# Editing a minibinder against a BON domain-containing protein

A lone arginine stands out in the largely acidic binding site of this target, a BON domain-containing protein from Pseudomonadota. The site spans strands, their neighbouring loops and the C-terminal tail, and a 78-residue minibinder meets it with two helices.

Target sequence: MDFFKNESEALTIGELSIENRLDRVSLYGSIDLTHDAEGLALALRLKGILDGVVSVLEGDKAAGVLPDKITVAATDDVENPFG

Starting binder: SEMERKLRKYIEYLRSEKRKKAQLYNNLKRALREARERGSGEQPEIARQLEEARTAVKTFIVARAIAEMALAEVKASQ

The two are predicted to dock like this:
């Protein structure tokens, strides 16, 4: 996922949705990290996602292009354009 | 193009519907846990609704993947 660069990108880890935006990465839903090997695998996938997000944010901060705070839209409620 | 604009809006619609179903799913998980703790006779109906919500989320995931492919094809043809 090219974080903050491509709004077409989305993925699911368990029941947790991860959606890329230009101004944010949205995480919503639920996930159980069970105390077993499957829980470890899910936790490693989630850690990899967060590491990628942090890498982009840290890089932008170091380049002097990371705002301190932005305002984001509150909702994505949209009508079906095909009726 | 007009089709590109409509597909982009359709993808946003699918995102919105998926999020609504994901929220419903979380609410039903809580309701099922509470019904189990009380020994409520509502458990089978809540479990049915929970599975319906889970399926709806998956359906919107697939629909969005198809819509993203369609958008990519339209963009390539411009």
């Amino acid at each position: 996922m090219d974080f903050f660069k491509n709004e077409s990108e989305a993925l699911t880890i368990g029941e947790l949705s991860i959606e890329n935006r230009l101004d944010r990465v949205s995480l919503y839903g639920s996930i159980d990290l069970t105390h077993d090997a499957e829980g470890l695998a899910l936790a490693l996938r989630l850690k990899g996602i967060l590491d990628g997000v942090v890498s982009v944010l840290e890089g932008d901060k170091a380049a002097g292009v990371l705002p301190d705070k932005i305002t984001v839209a509150a909702t994505d409620d949209v009508e079906n354009p095909f009726g | 193009s007009e089709m590109e604009r409509k597909l982009r809006k359709y993808i946003e619609y699918l995102r919105s519907e998926k999020r609504k179903k994901a929220q419903l799913y979380n609410n039903l998980k809580r309701a099922l846990r509470e019904a189990r703790e009380r020994g409520s006779g509502e458990q089978p109906e809540i479990a049915r609704q929970l599975e319906e919500a889970r399926t709806a989320v998956k359906t919107f995931i697939v629909a969005r993947a198809i819509a993203e492919m369609a958008l990519a094809e339209v963009k390539a043809s411009q």

All structures and binding effects described here come from computation rather than experiment. Each step edits the current lead, meaning the best design so far, and is compared with it.

## Step 1: Glu12Tyr

Q: What does Glu12Tyr do in the binder's first helix?

A: Predicted binding is weaker, so the starting design stays. Binder Glu12 forms a salt bridge with target Arg21, which a neutral tyrosine cannot replace. That loss is a plausible cause, although the variant cannot be placed reliably on the target.

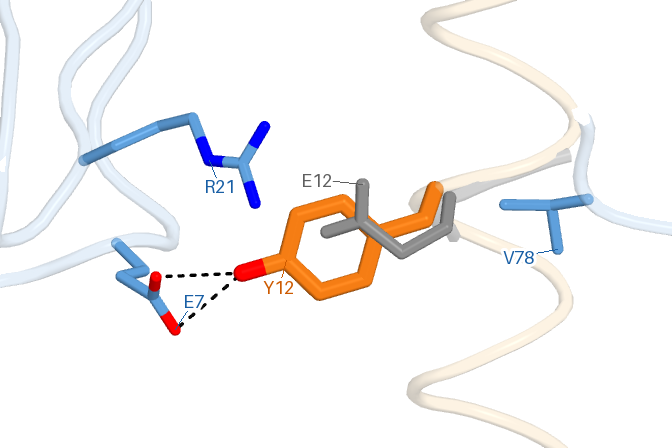
Glu12Tyr near target Glu7, Arg21 and Val78, with the old side chain gray, the new one orange and target residues blue. Only one of the repeated predictions is pictured each time, with dashes for its possible hydrogen bonds; some don't hold up in repeat predictions, and the text doesn't count them.

## Step 2: Arg15Asp+Ile61Tyr

Q: How does Arg15Asp+Ile61Tyr fare, with an edit on each helix?

A: The pair weakens predicted binding and is dropped. Binder Arg15 pairs with target Glu19, hydrogen-bonds to the Glu7 backbone and lies against Arg21, while binder Ile61 only grazes target Thr12. Aspartate may be repelled by these acids, but the variant's placement is uncertain and neither edit is isolated.

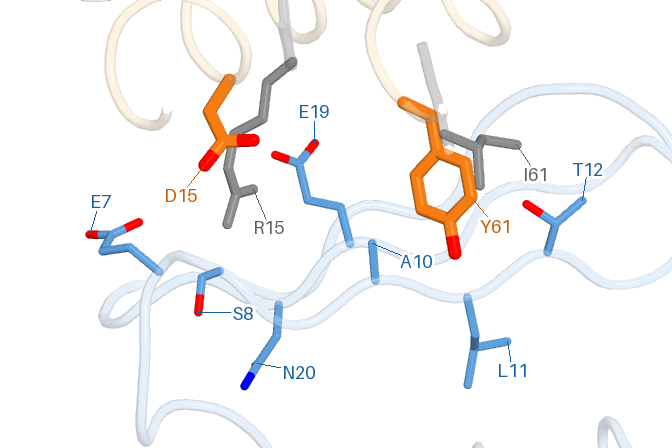
Arg15Asp+Ile61Tyr with target residues including Glu7, Thr12 and Glu19.

## Step 3: Lys6Tyr+Arg19Asn

Q: What happens when Lys6Tyr+Arg19Asn takes positive charge off helix 1?

A: Predicted binding is far weaker, and neither edit is kept. In the current lead, Lys6 rests on target Phe82 and Arg19 on target Tyr28. Long, flexible side chains may suit these rings, but no dependable model of the variant shows what fails.

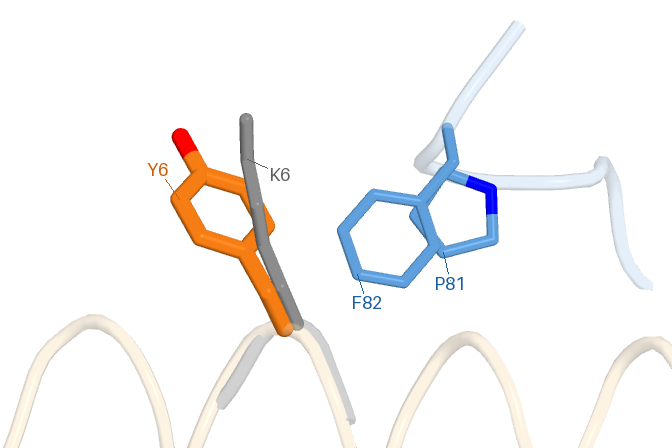
Lys6Tyr beside target Pro81 and Phe82, with the variant overlaid on the earlier design's pose.

## Step 4: Lys9Gln+Glu68Phe

Q: What is the effect of Lys9Gln+Glu68Phe, which removes a charge from each helix?

A: Predicted binding is stronger, and this becomes the current lead. Binder Lys9 touches target Val78 and Pro81; glutamine keeps Pro81 and hydrogen-bonds to the Glu79 backbone. At binder position 68, phenylalanine gives up a hydrogen bond to target Ser8 but covers both Glu7 and Ser8.

Elsewhere, binder Arg8 gains a salt bridge to target Glu7, and target Glu15 exchanges its contact with binder Arg54 for bonds to Tyr25 and Lys29. Either edit could be responsible.

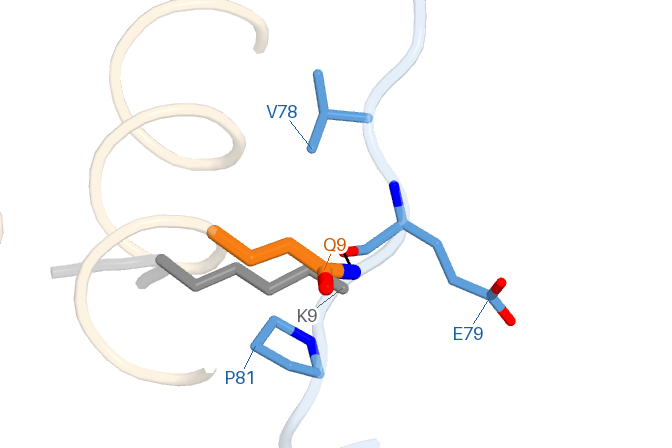
Lys9Gln with target Val78, Glu79 and Pro81.

## Step 5: Tyr13His+Lys20Gly

Q: How does helix 1 take Tyr13His+Lys20Gly?

A: Binding is predicted to weaken, so the current lead stands. Binder Tyr13 lies along target Val78, Glu79 and Asn80, whereas histidine only brushes Val78. Binder Met3 and Lys6 also lose the tail. Position 20 has no lasting contact before or after, though glycine could loosen the helix.

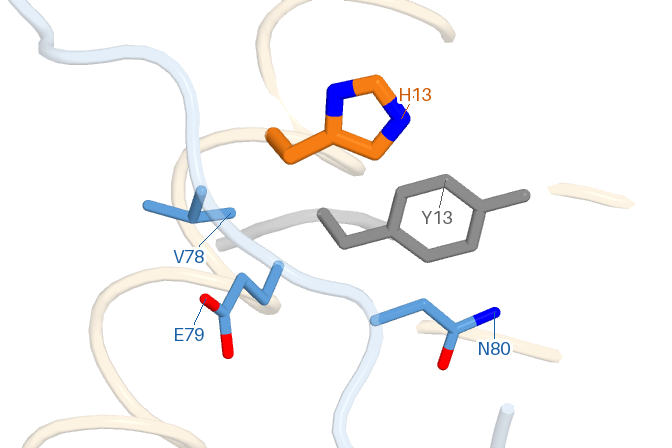
Tyr13His with target Val78, Glu79 and Asn80.

## Step 6: Asn26Val+Ile61Ala

Q: What comes of Asn26Val+Ile61Ala, in helices 1 and 2 respectively?

A: The pair strengthens predicted binding and is carried forward. Binder Asn26 hydrogen-bonds to target Ser30 and the Gly29 backbone; valine simply sits against Gly29. Binder Ala61 loses a marginal touch on target Thr12.

Meanwhile, binder Lys29 moves from target Glu15 to Ser30 and Asp32, and binder Arg54 pairs with Glu15. These gains may outweigh hydrogen bonds lost by binder Arg15 and Tyr25, but the credit cannot be divided between the edits.

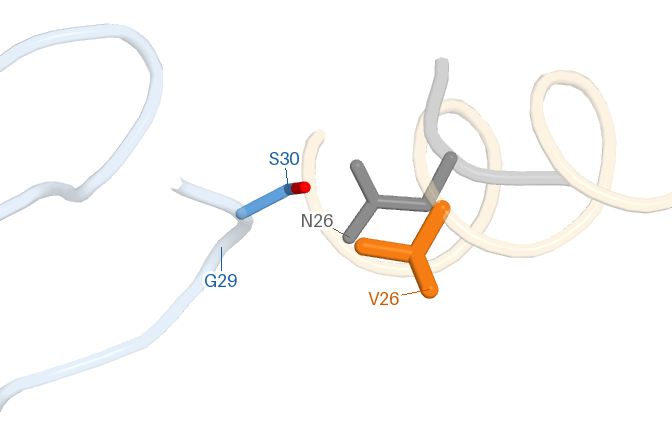
Asn26Val beside target Gly29 and Ser30.

## Step 7: Ser16Pro+Phe68His

Q: Where does Ser16Pro+Phe68His leave the design?

A: It gives much weaker predicted binding and is discarded. Binder position 16 skims the target's tail either way, but proline probably distorts helix 1, consistent with binder Arg8 and Glu12 losing their salt bridges. Binder His68 keeps target Ser8 but loses Glu7, so both edits may contribute.

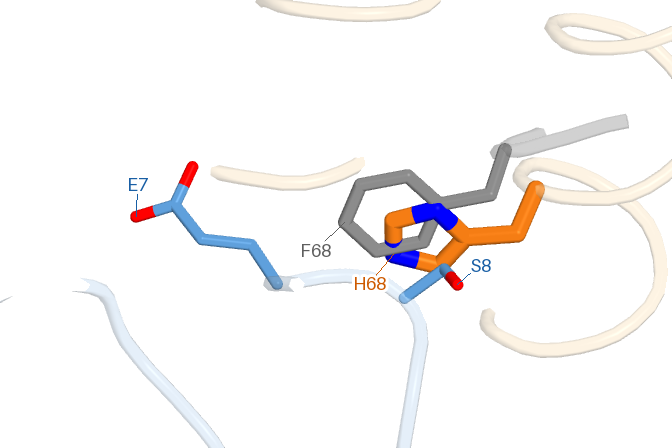
Phe68His with target Glu7 and Ser8.

## Step 8: Lys6Trp+Glu12Trp

Q: What if Lys6Trp+Glu12Trp puts large rings on helix 1?

A: Predicted binding is weaker, leaving the current lead in place. Binder Trp6 loses lysine's hold on target Pro81 and Phe82. Binder Trp12 touches target Asn80 instead of Val78 and forfeits the Arg21 salt bridge. Binder Met3, Leu7 and Gln9 lose tail contacts too, suggesting that the bulk displaces the tail.

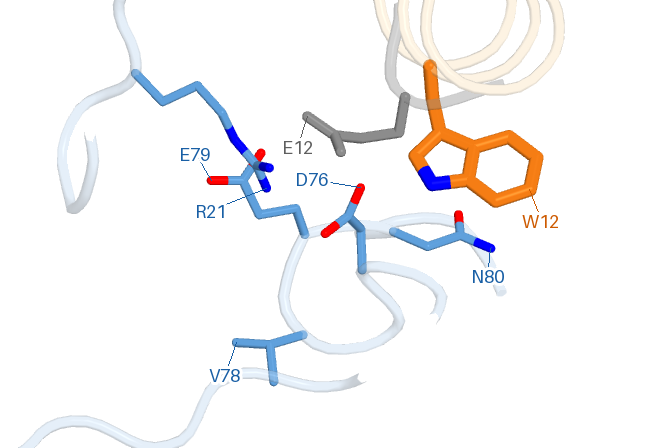
Glu12Trp with target residues including Arg21, Val78 and Asn80.

## Step 9: Lys6Met

Q: What does Lys6Met do near the start of helix 1?

A: Predicted binding is about the same, and lysine stays. Methionine lies against target Pro81 and Phe82 just as lysine does. This position therefore seems to use the length of a flexible chain more than its charge.

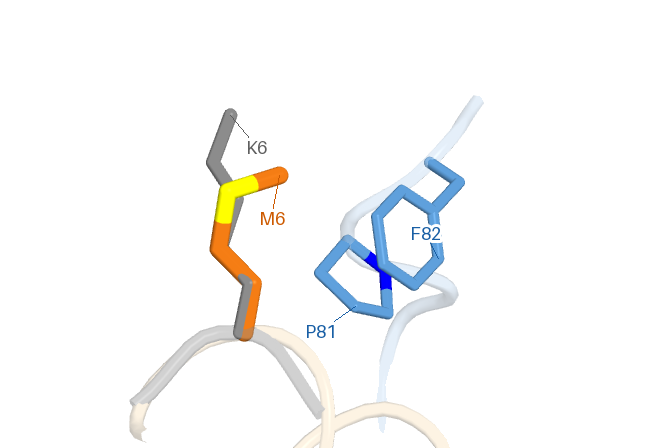
Lys6Met beside target Pro81 and Phe82.

## Step 10: Arg19Lys+Phe68Met

Q: How does Arg19Lys+Phe68Met compare with the current lead?

A: Computed binding is far weaker, and the pair is rejected. Binder Lys19 still meets target Tyr28, while binder Met68 retains target Ser8 but not Glu7, which also loses its salt bridge to binder Arg8. The flat groups of arginine and phenylalanine may fit better, though these modest contact changes do not fully explain so large a drop.

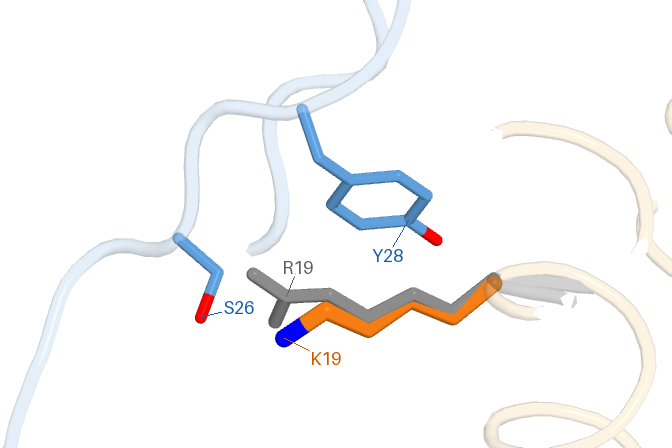
Arg19Lys with target Ser26 and Tyr28.

## Step 11: Tyr25Ala

Q: What happens when Tyr25Ala removes a ring from helix 1?

A: Predicted binding is stronger, making this the current lead. Binder Tyr25 leans on target Glu15 and Ser30, while alanine has no persistent contact. However, binder Lys29 adds a salt bridge to target Glu15, and binder Arg15 regains its hydrogen bond to the target's Glu7 backbone. The ring may have been obstructing a better partner for Glu15.

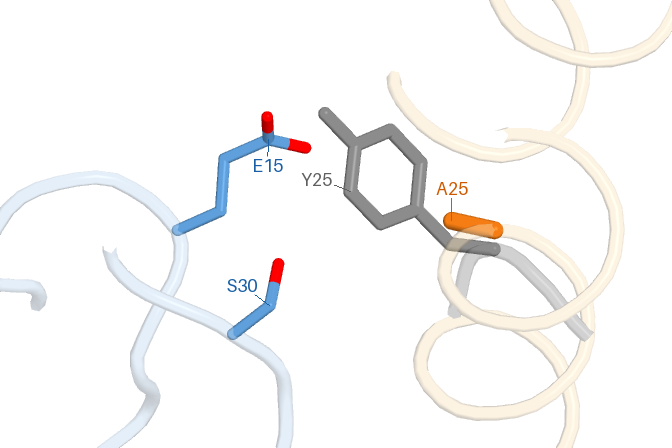
Tyr25Ala near target Glu15 and Ser30.

## Step 12: Arg15Leu+Lys18Glu

Q: What follows from Arg15Leu+Lys18Glu in the middle of helix 1?

A: Predicted binding weakens sharply, so neither edit survives. Binder Leu15 touches target Glu19 but lacks arginine's bond to the Glu7 backbone. Binder Glu18 trades lysine's salt bridge with target Glu19 and contact with Tyr28 for a hydrogen bond to Ser17. Binder Lys29 and Arg64 also lose polar contacts. Although binder Arg19 picks up target Glu19, a more negative helix probably suits this acidic surface poorly.

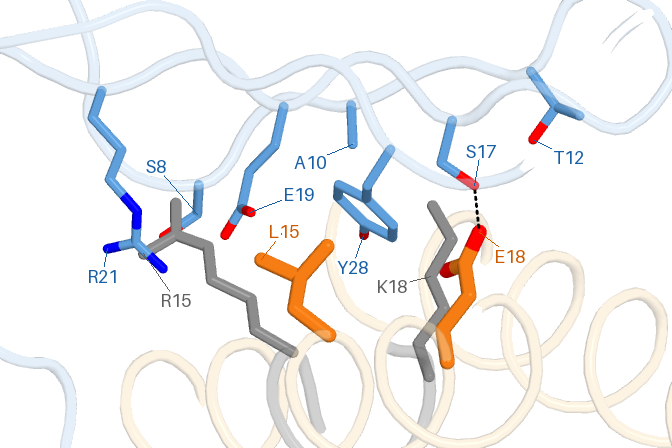
Arg15Leu+Lys18Glu with target residues including Ser17, Glu19, Arg21 and Tyr28.

## Step 13: Tyr13His

Q: What does Tyr13His do alone?

A: It leaves predicted binding essentially unchanged and is not adopted. Histidine keeps tyrosine's contacts with target Val78, Glu79 and Asn80, adding a hydrogen bond to the Val78 backbone. This points to Lys20Gly, or the combination, as the trouble in step 5, although the current lead has changed since.

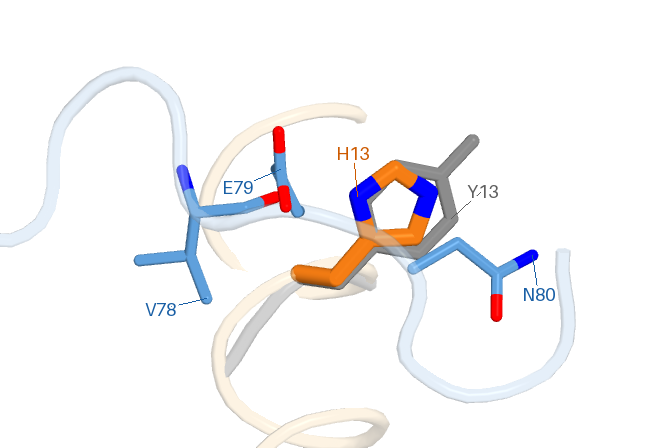
Tyr13His alongside target Val78, Glu79 and Asn80.

## Step 14: Tyr13Phe

Q: What about Tyr13Phe, which removes only a hydroxyl?

A: Modelled binding holds about level, and tyrosine remains. Phenylalanine covers the same stretch of the target, Val78 to Asn80. Taken with histidine, this suggests that the ring does the work and the hydroxyl is dispensable.

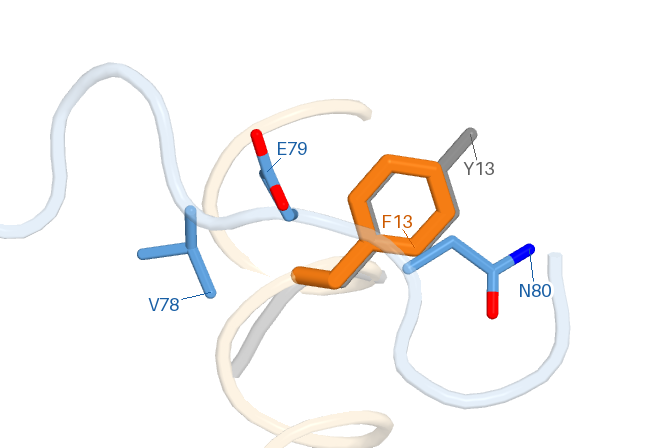
Tyr13Phe with target Val78, Glu79 and Asn80.

## Step 15: Arg15Asp

Q: How does the charge reversal Arg15Asp fare by itself?

A: Predicted binding is far weaker, so arginine stays. Binder Arg15 bonds to the target's Glu7 backbone and lies against Arg21 despite their shared charge. Aspartate loses those contacts and sits close to target Glu19. Lost reach and repulsion between acids likely both matter, even with binder Arg19 now pairing with that glutamate.

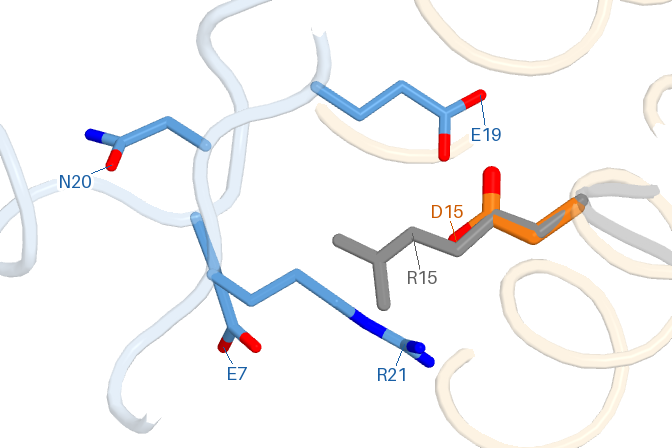
Arg15Asp among target Glu7, Glu19, Asn20 and Arg21.

## Step 16: Ser16Asn

Q: What results when Ser16Asn lengthens a polar side chain on helix 1?

A: There is little change in predicted binding, and serine is retained. Its hydrogen bond to the target's Thr75 backbone gives way to one with the Asp76 backbone. Binder Gln9 gains contact with target Val78 while binder Arg15 loses its bond to target Glu7, apparently an even exchange.

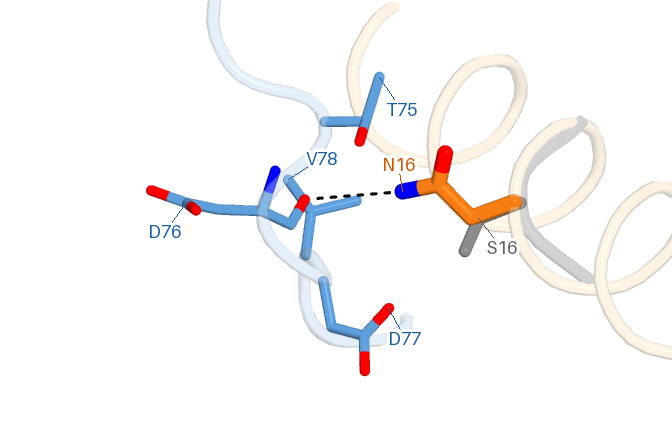
Ser16Asn with target Thr75, Asp76, Asp77 and Val78.

## Step 17: Val26Gln

Q: How does the design respond to Val26Gln, further along helix 1?

A: Binding is computed to be weaker, so valine stays. Glutamine keeps the contact with target Gly29 and adds packing and a hydrogen bond at Ser30, while binder Lys20 loses its salt bridge to target Asp77. The local contacts do not explain the decline. Possibly the new bond fails to repay the cost of stripping water from an amide.

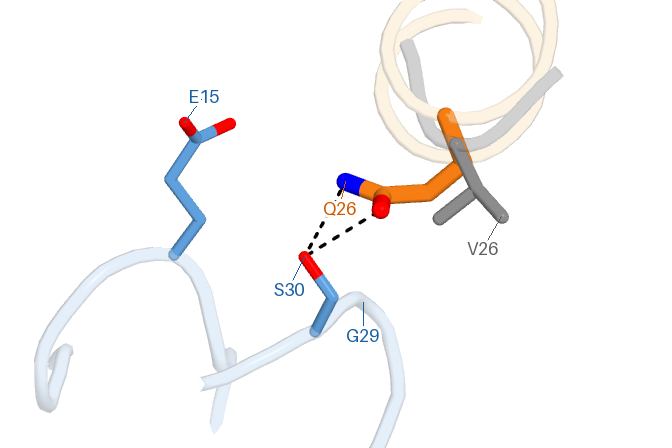
Val26Gln near target Glu15, Gly29 and Ser30.

## Step 18: Arg15Asp+Arg54Leu

Q: What does Arg15Asp+Arg54Leu do, replacing an arginine on each helix?

A: Predicted binding is much weaker, and the pair is set aside. Binder Asp15 again loses arginine's contacts and faces target Glu19. Binder Leu54 still touches target Glu15 but cannot form the salt bridge. Since Arg15Asp alone causes a large drop, the share due to Arg54Leu is unclear.

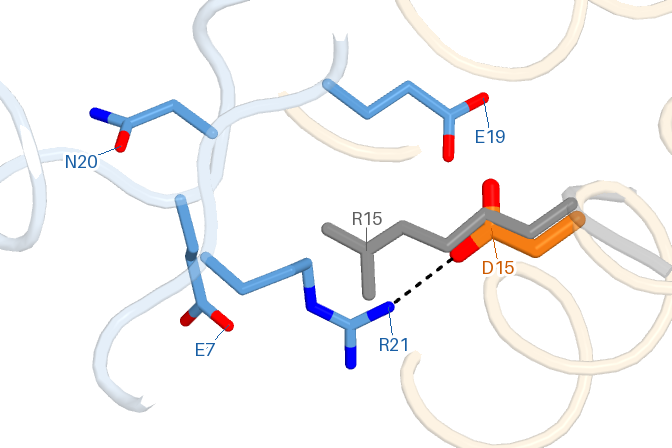
Arg15Asp with target Glu7, Glu19, Asn20 and Arg21.

## Lys9Gln+Tyr25Ala+Asn26Val+Ile61Ala+Glu68Phe

The best design overall comes from step 11 and includes the edits of steps 4 and 6. Its predicted binding is far stronger than that of the start, and its interface is modelled with confidence.

Final binder: SEMERKLRQYIEYLRSEKRKKAQLAVNLKRALREARERGSGEQPEIARQLEEARTAVKTFAVARAIAFMALAEVKASQ

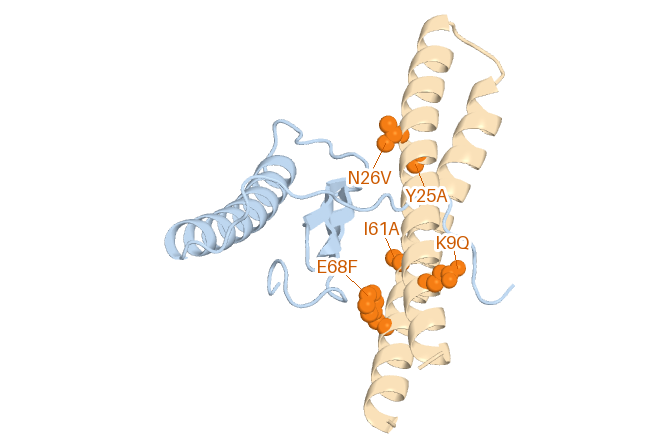
The whole final complex, with the target pale blue, the binder pale orange and side chains that differ from the start as orange spheres.

## What the target wants from a binder

The predictions favor long, positive side chains facing the target's acids: binder Lys18 at target Glu19, Lys20 at Asp77, Lys29 at Glu15 and Asp32, and Arg54 at Glu15. Binder Arg15, which reaches the target's Glu7 backbone, has the clearest support, and binder Arg64 bonds to the same loop. Opposite target Arg21, they favor an acid, binder Glu12.

Along the target's tail, the models favor close packing by binder Met3, Leu7 and Tyr10, with lysine or methionine at position 6 and a ring at 13. Binder Arg19 and Ala22 cover target Tyr28. Alanine is preferred to tyrosine at binder position 25, and valine to glutamine at 26. Binder Gln9 and Phe68 are favored as a pair.

The predictions argue against an acid at binder position 15 and a large ring at 12. Less certainly, because the edits come in pairs, they also disfavor an acid at 18, bulky rings at 6, and proline or glycine within helix 1.